User: The target is a universal stress protein from a Dehalococcoidia bacterium: MYRSILVPLDSTPEAERALPHVRTLQAAVGGQVTLLLVAESAETTLAAVAEMFGASGSVRAAIERENTLEAVGQAYLRNVRDDVGKPGWRLLVAEGNPAEAIAEEAVRGGHDLVVMASHARRGLGRLLFGSVADEVIRRGRVPTLVVPDEDDEEE

The starting minibinder is: SERREHVLRQAERYKDNRFLFVEILKYAGLITDEDVEELKAKGGSLEEFKELLLSVVDKIEEEEAQ

A model of the two together, with the target as the first chain:
Amino acid sequence: MYRSILVPLDSTPEAERALPHVRTLQAAVGGQVTLLLVAESAETTLAAVAEMFGASGSVRAAIERENTLEAVGQAYLRNVRDDVGKPGWRLLVAEGNPAEAIAEEAVRGGHDLVVMASHARRGLGRLLFGSVADEVIRRGRVPTLVVPDEDDEEE
Amino acid sequence: SERREHVLRQAERYKDNRFLFVEILKYAGLITDEDVEELKAKGGSLEEFKELLLSVVDKIEEEEAQ
């Protein structure tokens, strides 16, 4: 059990709070780990860079290539794997609505556990990330481990 | 300059995604692997992120002046 663990990320430190738990589970069970970046935040971030620096024609051309989102998402995930993961962790970039992409991949990829953070930001961001975890649970029949928020401000 | 002020506002706006931001900058050729490693070694703070973005602005403005 837990032979294929799916770990949704959104490029924020809050989502990455799931990773210590994933490392512990993998050490105990020896399963496969797949990091999934759902590209919604990557699209927004890419648009911001293009707005700030895309006046240079060479910068704009690089940013506007068809597979840029995949390439930068994979680069981000490789850095996460190198920093806190293991070389055998698989990397996947998906587009679209986060809850849909996570639930769809959990089934299509044959993952038997999802490990994700429940809270990424205070205020509106918190509501959005809580909604994603709730929706993943409702949509899927895959067990989901939700890592709760730690209030760093109280320490 | 207005560009520097705009970049600093955007740095604050996107601070939670700054490590993806720097990967995009690297992909676009605006910074190097060493720049990313230096940012991480310094703790990856918002202030270090802002300094990195300002160095990119300065480089672009220098090239535009030539």
């Amino acid at each position: 059990m837990y032979r294929s663990i799916l770990v949704p990320l959104d490029s924020t430190p809050e989502a990455e709070r799931a990773l210590p738990h994933v490392r512990t589970l993998q050490a105990a069970v020896g399963g496969q780990v797949t990091l999934l970046l759902v590209a919604e935040s990557a699209e927004t971030t890419l648009a911001a860079v293009a707005e700030m620096f895309g006046a240079s024609g060479s910068v704009r051309a690089a940013i506007e290539r068809e597979n840029t989102l995949e390439a930068v998402g994979q680069a981000y995930l490789r850095n996460v794997r190198d920093d806190v993961g293991k070389p055998g962790w698989r990397l996947l970039v998906a587009e679209g609505n986060p809850a849909e992409a996570i639930a769809e991949e959990a089934v299509r990829g044959g993952h038997d556990l999802v490990v994700m953070a429940s809270h990424a930001r205070r205020g509106l961001g918190r509501l959005l990330f809580g909604s994603v975890a709730d929706e993943v649970i409702r949509r899927g029949r895959v067990p989901t481990l939700v890592v709760p928020d730690e209030d760093d401000e109280e320490e | 300059s207005e560009r520097r002020e705009h970049v600093l506002r955007q740095a604050e706006r996107y601070k939670d995604n700054r490590f993806l931001f720097v990967e995009i900058l690297k992909y676009a050729g605006l910074i190097t692997d060493e720049d990313v490693e230096e940012l991480k070694a310094k703790g990856g703070s918002l202030e270090e992120f802002k300094e990195l973005l300002l160095s990119v602005v300065d480089k672009i403005e220098e090239e535009e002046a030539q």

Where do they meet?

Advisor: The binder's second helix lies against target Thr45, Val49, Val72 and Tyr76, near the Ser11 loop. Its first and fourth helices flank target Met52 and Phe53. All structures and outcomes here are predictions, with no affinity measurements behind them.

User: Take the starting binder as the parent sequence. Its Gln10 touches target Met52, and its Leu20 sits against target Ser11, Ala42, Thr45 and Tyr76. What is the predicted consequence of Gln10→Leu with Leu20→Ala?

Advisor: Greatly reduced binding is predicted. Leu10 keeps the Met52 contact, but Ala20 only grazes target Ser11, Thr45 and Val72. Alanine probably leaves a gap, though either replacement could contribute.

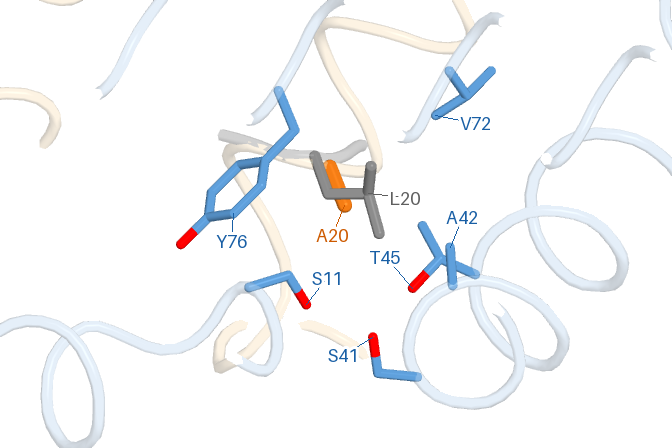
Leu20→Ala near target Ser11, Thr45 and Val72, with the old side chain gray, the new one orange and target residues blue. In every panel, a dashed line is a polar contact in that particular model; some don't hold up in repeat predictions, and the text doesn't count them.

User: Binder Ala28 brushes target Val59, Ala62 and Ile63, while binder Leu53 brushes target Met52 and Phe53. Does Ala28→Pro with Leu53→Val bring stronger modelled binding?

Advisor: No, predicted binding weakens sharply. Pro28 rests on target Ile63, and Val53 just reaches Phe53. Proline lacks a backbone NH and may disturb the second helix, but its effect isn't isolated.

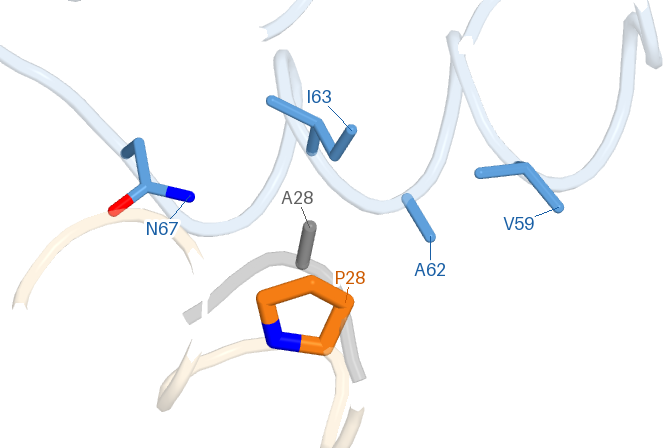
Ala28→Pro beside target Val59, Ala62 and Ile63.

User: Leu30, in a binder loop, lies against target Phe53 and Val59. With Leu30→Arg, would the modelled complex be more or less stable?

Advisor: About equally stable in the prediction. Arg30 loses Phe53 but keeps Val59 and hydrogen-bonds to target Ser58. That bond, with extra packing by binder Phe21, Tyr27 and Ala28, may offset the loss.

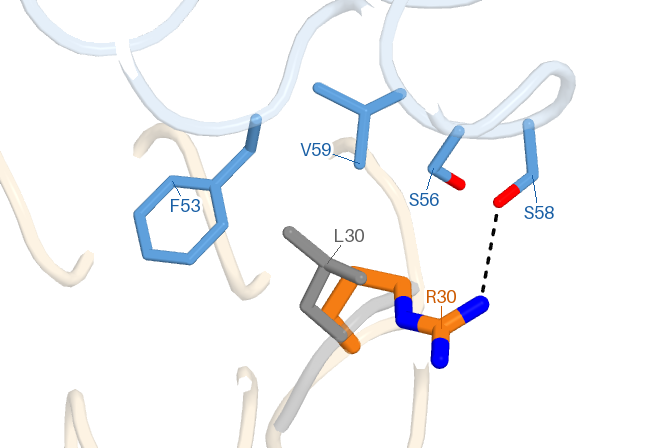
Leu30→Arg near target Phe53, Ser58 and Val59.

User: Binder Phe21 covers target Thr45, Val49 and Met52, and binder Leu25 meets target Phe53. Suppose Phe21→Val and Leu25→Trp were present. Would the binder be expected to become poorer?

Advisor: Yes, a much poorer one is predicted. The model finds no reliable binding arrangement, so new contacts can't be described. Shrinking one side chain while enlarging its neighbour may spoil the helix's fit.

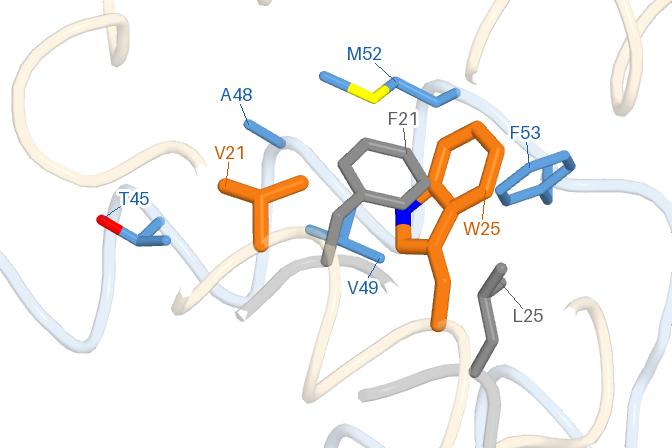
Phe21→Val and Leu25→Trp near target Val49, Met52 and Phe53.

User: Binder Ile60 rests on target Phe53, and binder Leu53 lightly touches target Met52 and Phe53. Rate Leu53→Val with Ile60→His: helps, hurts or neutral?

Advisor: The pair hurts predicted binding. Val53 only brushes Met52, and His60 skims target Phe53, Ser56 and Val59. A shorter side chain and a more polar one plausibly cover this hydrophobic patch less well.

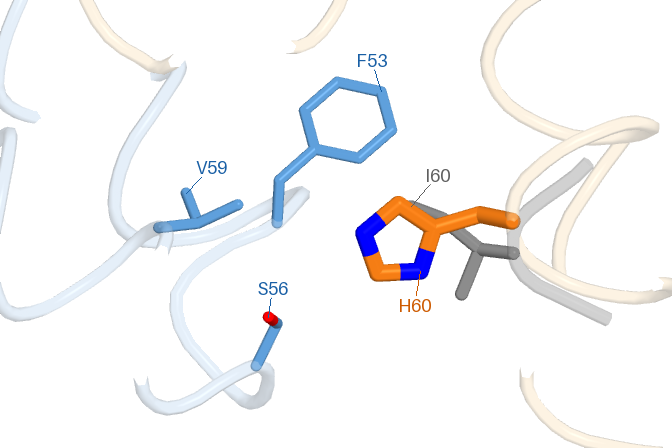
Ile60→His beside target Phe53, Ser56 and Val59.

User: Back to binder Leu20, against target Ser11, Ala42, Thr45 and Tyr76. Can Leu20→Val alone out-bind the parent sequence in the model?

Advisor: No, it is predicted to fall short. Val20 keeps the other contacts but misses Ala42, and binder Asn17 loses its hydrogen bond to the backbone of target Asp10. Valine seems too short to fill this pocket.

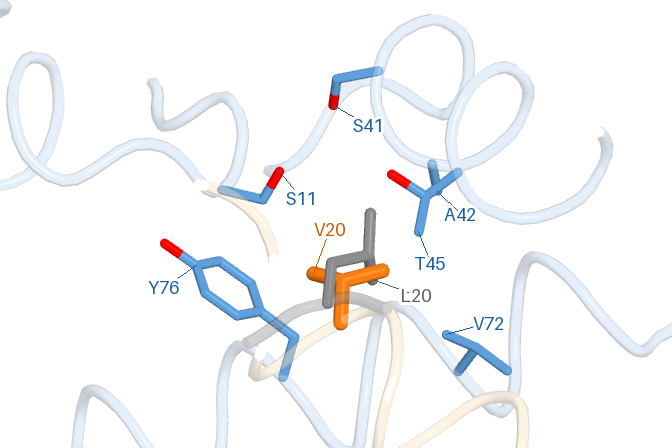
Leu20→Val among target Ser11, Ala42, Thr45 and Tyr76.

User: Tyr14, in the binder's first helix, lies on target Thr44 and Ala48. Summarise the predicted consequence of Tyr14→His.

Advisor: Predicted binding is essentially unaltered, so the parent sequence stays. His14 keeps Ala48 but loses Thr44, and a smaller ring appears sufficient. Binder Asn17 again loses its bond to target Asp10, suggesting that bond is dispensable.

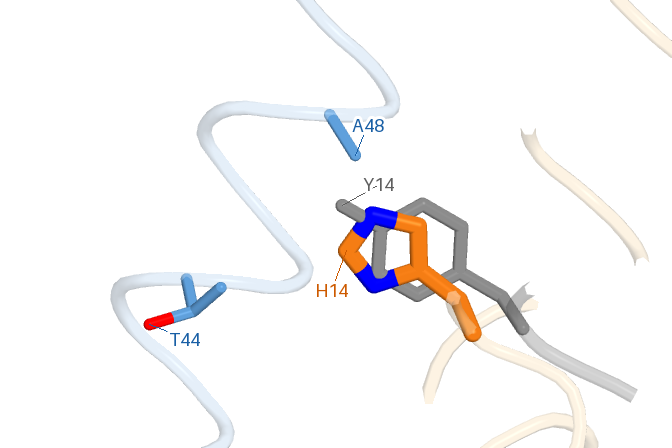
Tyr14→His beside target Thr44 and Ala48.

User: Binder Gln10 touches target Met52, and binder Leu25 touches target Phe53. Does Gln10→Leu with Leu25→Met strengthen computed binding?

Advisor: No, computed binding weakens. Leu10 contacts target Glu51 as well as Met52, and Met25 keeps Phe53, while binder Val7 loses Phe53. These modest shifts don't clearly explain the decline or single out either replacement.

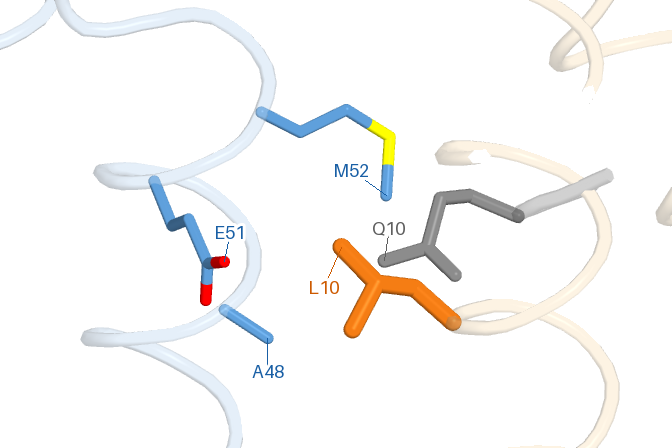
Gln10→Leu near target Ala48, Glu51 and Met52.

User: Binder Val7 contacts target Met52 and Phe53, and Lys40, in the binder's third helix, forms a salt bridge with target Asp83. If Val7→Leu and Lys40→Ala went in, how would predicted stability change?

Advisor: The modelled complex is less stable. Leu7 keeps both contacts, whereas Ala40 has no persistent partner. Losing the charge pair is a plausible cause, though the bulkier Leu7 could also matter.

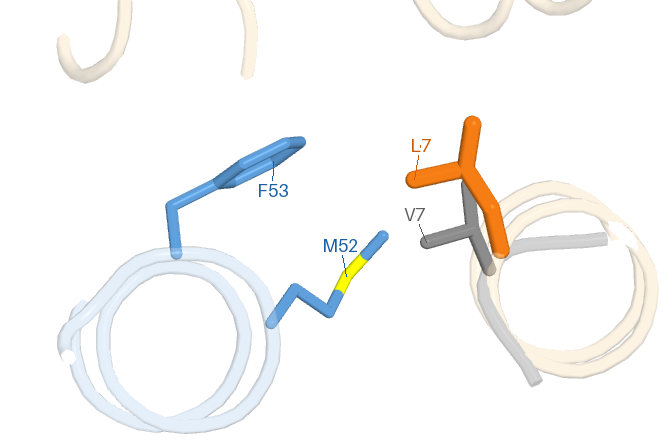
Val7→Leu against target Met52 and Phe53.

User: Suppose Leu25→Val alone were present, where the binder's leucine meets target Phe53. Would predicted binding be poorer?

Advisor: No, it is expected to be about as good as before. Val25 merely grazes target Val49, but binder Tyr27 gains target Ala62, and binder Ala28 gains Val59 and a backbone hydrogen bond to Ser58. These neighbours may compensate.

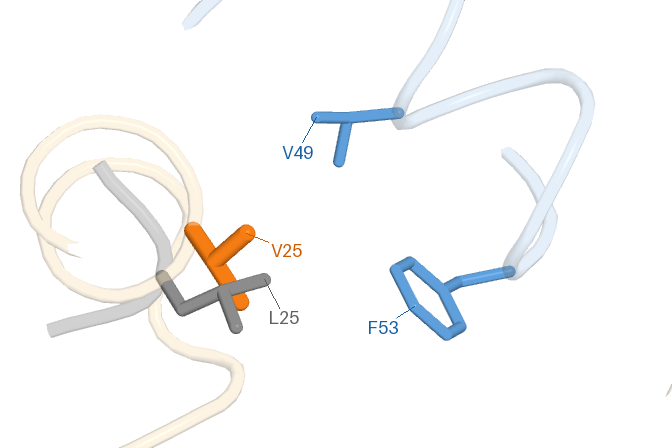
Leu25→Val near target Val49 and Phe53.

User: Rate Leu20→Phe, at the binder position touching target Ser11, Ala42, Thr45 and Tyr76.

Advisor: It helps predicted binding and becomes the parent sequence. Phe20 packs against target Ala42, Thr45, Leu69 and Val72, and its backbone hydrogen-bonds to Ser11. Binder Phe19 now meets target Ser11 and Thr12, while binder Asn17 switches its hydrogen bonding to Thr45. The larger ring probably fills hydrophobic space that leucine and valine leave open.

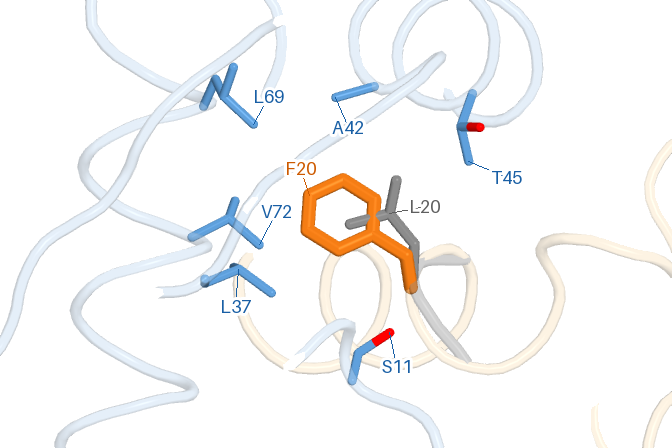
Leu20→Phe among target Ala42, Thr45, Leu69 and Val72, with the old binder overlaid on the new pose.

User: Binder Phe20 now occupies that pocket, and binder Val7 touches target Met52 and Phe53. Can Val7→Ile with Phe20→Val out-bind the new parent sequence?

Advisor: No, the prediction falls far short. Ile7 keeps both contacts, but Val20 touches only target Ser11. An emptied pocket is the likely cause, consistent with valine's earlier result, although Ile7 isn't tested separately.

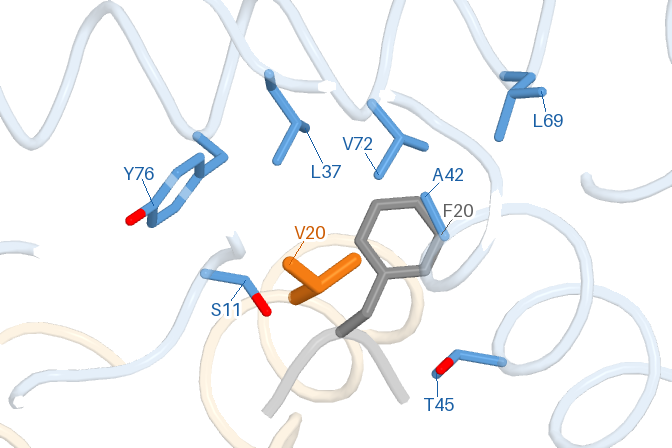
Phe20→Val near target Ser11, Ala42, Leu69 and Val72.

User: Binder Val7 meets target Met52 and Phe53, and binder Phe21 now spans target Thr45, Val49, Met52 and Phe53. Summarise the consequence of Val7→Ala with Phe21→Val.

Advisor: Predicted binding is greatly reduced. Ala7 makes no lasting contact, and Val21 only skims Thr45, Val49 and Met52. Binder Phe20 also loses target Ala42 and its bond to Ser11. Removing bulk at both positions may loosen the wider interface.

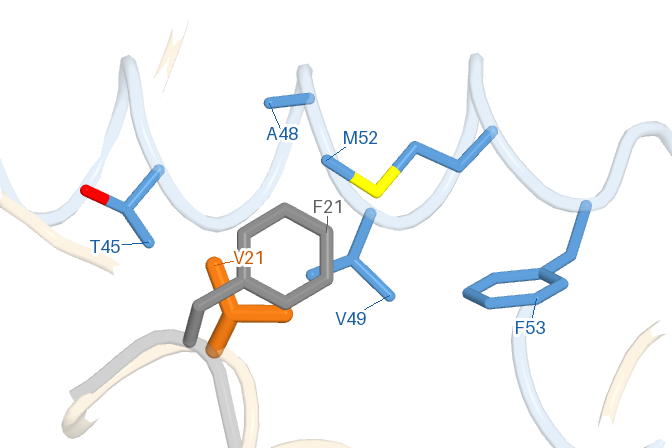
Phe21→Val near target Thr45, Val49, Met52 and Phe53.

User: In this parent sequence, Tyr14 touches target Ala48, and Leu25 touches target Val49 and Phe53. Does Tyr14→Leu with Leu25→Gly give stronger modelled binding?

Advisor: No, modelled binding weakens greatly. Leu14 retains Ala48, but Gly25 has no steady contact. Glycine removes the side chain and tends to destabilise helices, making it the likelier, though unproven, cause.

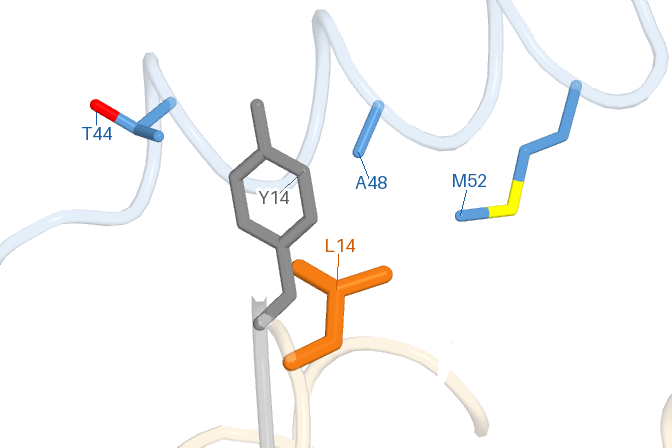
Tyr14→Leu near target Thr44, Ala48 and Met52.

User: Binder Tyr14 rests on target Ala48, while Val57, in the binder's fourth helix, grazes target Phe53. With Tyr14→His and Val57→Leu, would the complex be more or less stable?

Advisor: More stable, the model predicts, and both replacements enter the parent sequence. His14 touches target Thr44 and Ala48, while Leu57 still only grazes Phe53. The contacts explain little. Leucine favors helices more than valine does, which might help, but His14 was tried alone only in the earlier parent sequence, so the credit is unresolved.

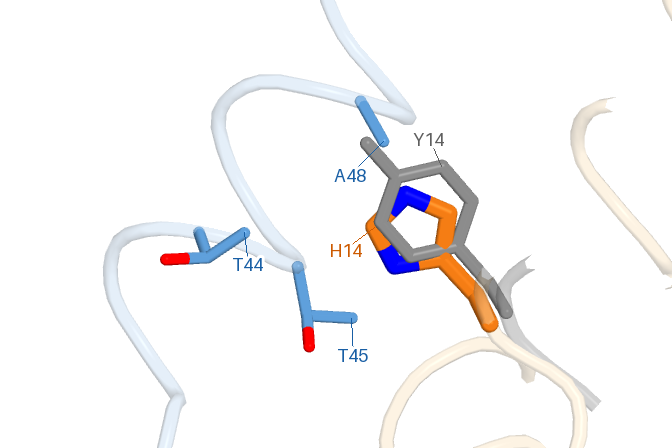
Tyr14→His beside target Thr44, Thr45 and Ala48.

User: Binder Leu25 still contacts target Val49 and Phe53. Suppose Leu25→Ile were present. Would the binder be poorer?

Advisor: Yes, a poorer one is predicted. Ile25 keeps Val49 but loses Phe53, and hydrogen bonds from binder His6 to target Glu51 and binder Asn17 to target Thr45 disappear. Valine has a similar branched shape and was tolerated earlier, so the difference may lie in the changed parent sequence or the compensating contacts valine brought.

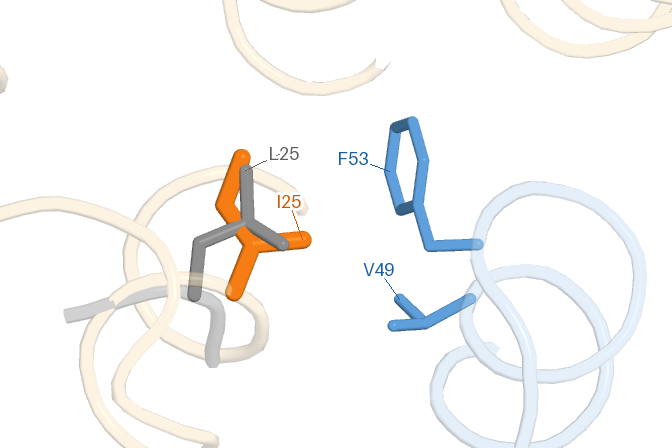
Leu25→Ile near target Val49 and Phe53.

User: Binder Phe21 lies on target Thr45, Val49 and Met52, and binder Glu23 now rests on target Tyr76. Rate Phe21→Met with Glu23→Gln.

Advisor: The pair helps predicted binding, and both are carried forward. Met21 and Gln23 keep the same partners, and binder Leu53 settles against target Met52. Flexible methionine may fit the surface while keeping the reach valine lacks, and neutral glutamine may be easier to bury than glutamate. Neither effect is isolated.

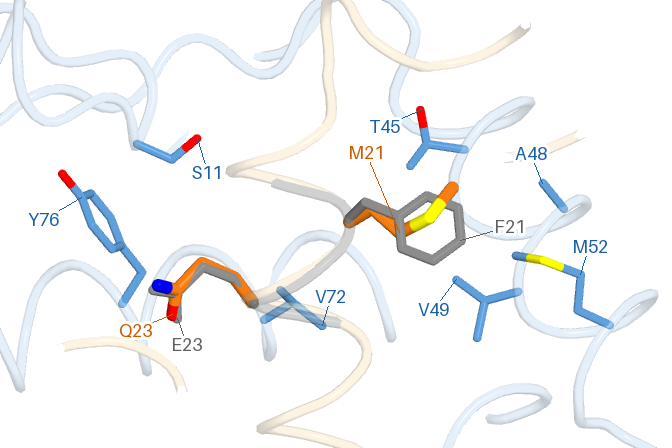
Phe21→Met and Glu23→Gln near target Thr45, Val49, Met52 and Tyr76.

User: Which design comes out best overall?

Advisor: The one carrying Tyr14→His, Leu20→Phe, Phe21→Met, Glu23→Gln and Val57→Leu. Its predicted binding is far better than the starting binder's, and its interface is modelled with confidence.

Its sequence is: SERREHVLRQAERHKDNRFFMVQILKYAGLITDEDVEELKAKGGSLEEFKELLLSVLDKIEEEEAQ

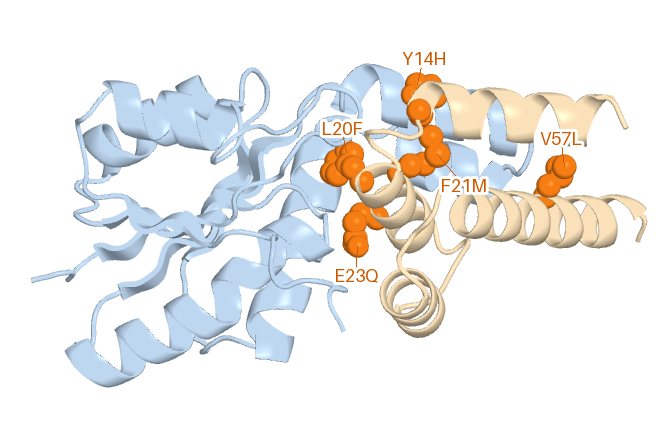
The final complex, with the target pale blue, the binder pale orange and the side chains that differ from the start as orange spheres.

User: What does this target want from a binder?

Advisor: The predictions favor a well-filled hydrophobic face on the binder's second helix. The clearest preference is phenylalanine at position 20, which finally contacts target Ala39, Ala42, Leu69 and Val72. Position 21 suits a long nonpolar side chain, methionine or phenylalanine, over target Thr45, Val49 and Met52. Binder Phe19, Ile24 and Tyr27 extend this face, but are never varied.

Around target Met52 and Phe53, the favored design keeps binder Val7, Leu25, Leu30, Leu53, Val56 and Ile60, although position 30 also accepts arginine. Polar residues fit elsewhere: binder His14 lies on target Thr44 and Ala48, Gln23 on Tyr76, and Asn17 hydrogen-bonds to Thr45. Binder Lys40 ends up paired with target Glu16, so a positive charge there seems worth keeping.

The predictions argue against small side chains at position 20 and isoleucine at 25. On the less certain evidence of paired replacements, they also disfavor valine at 21 or 53, glycine or tryptophan at 25, proline at 28, leucine at 10 and histidine at 60.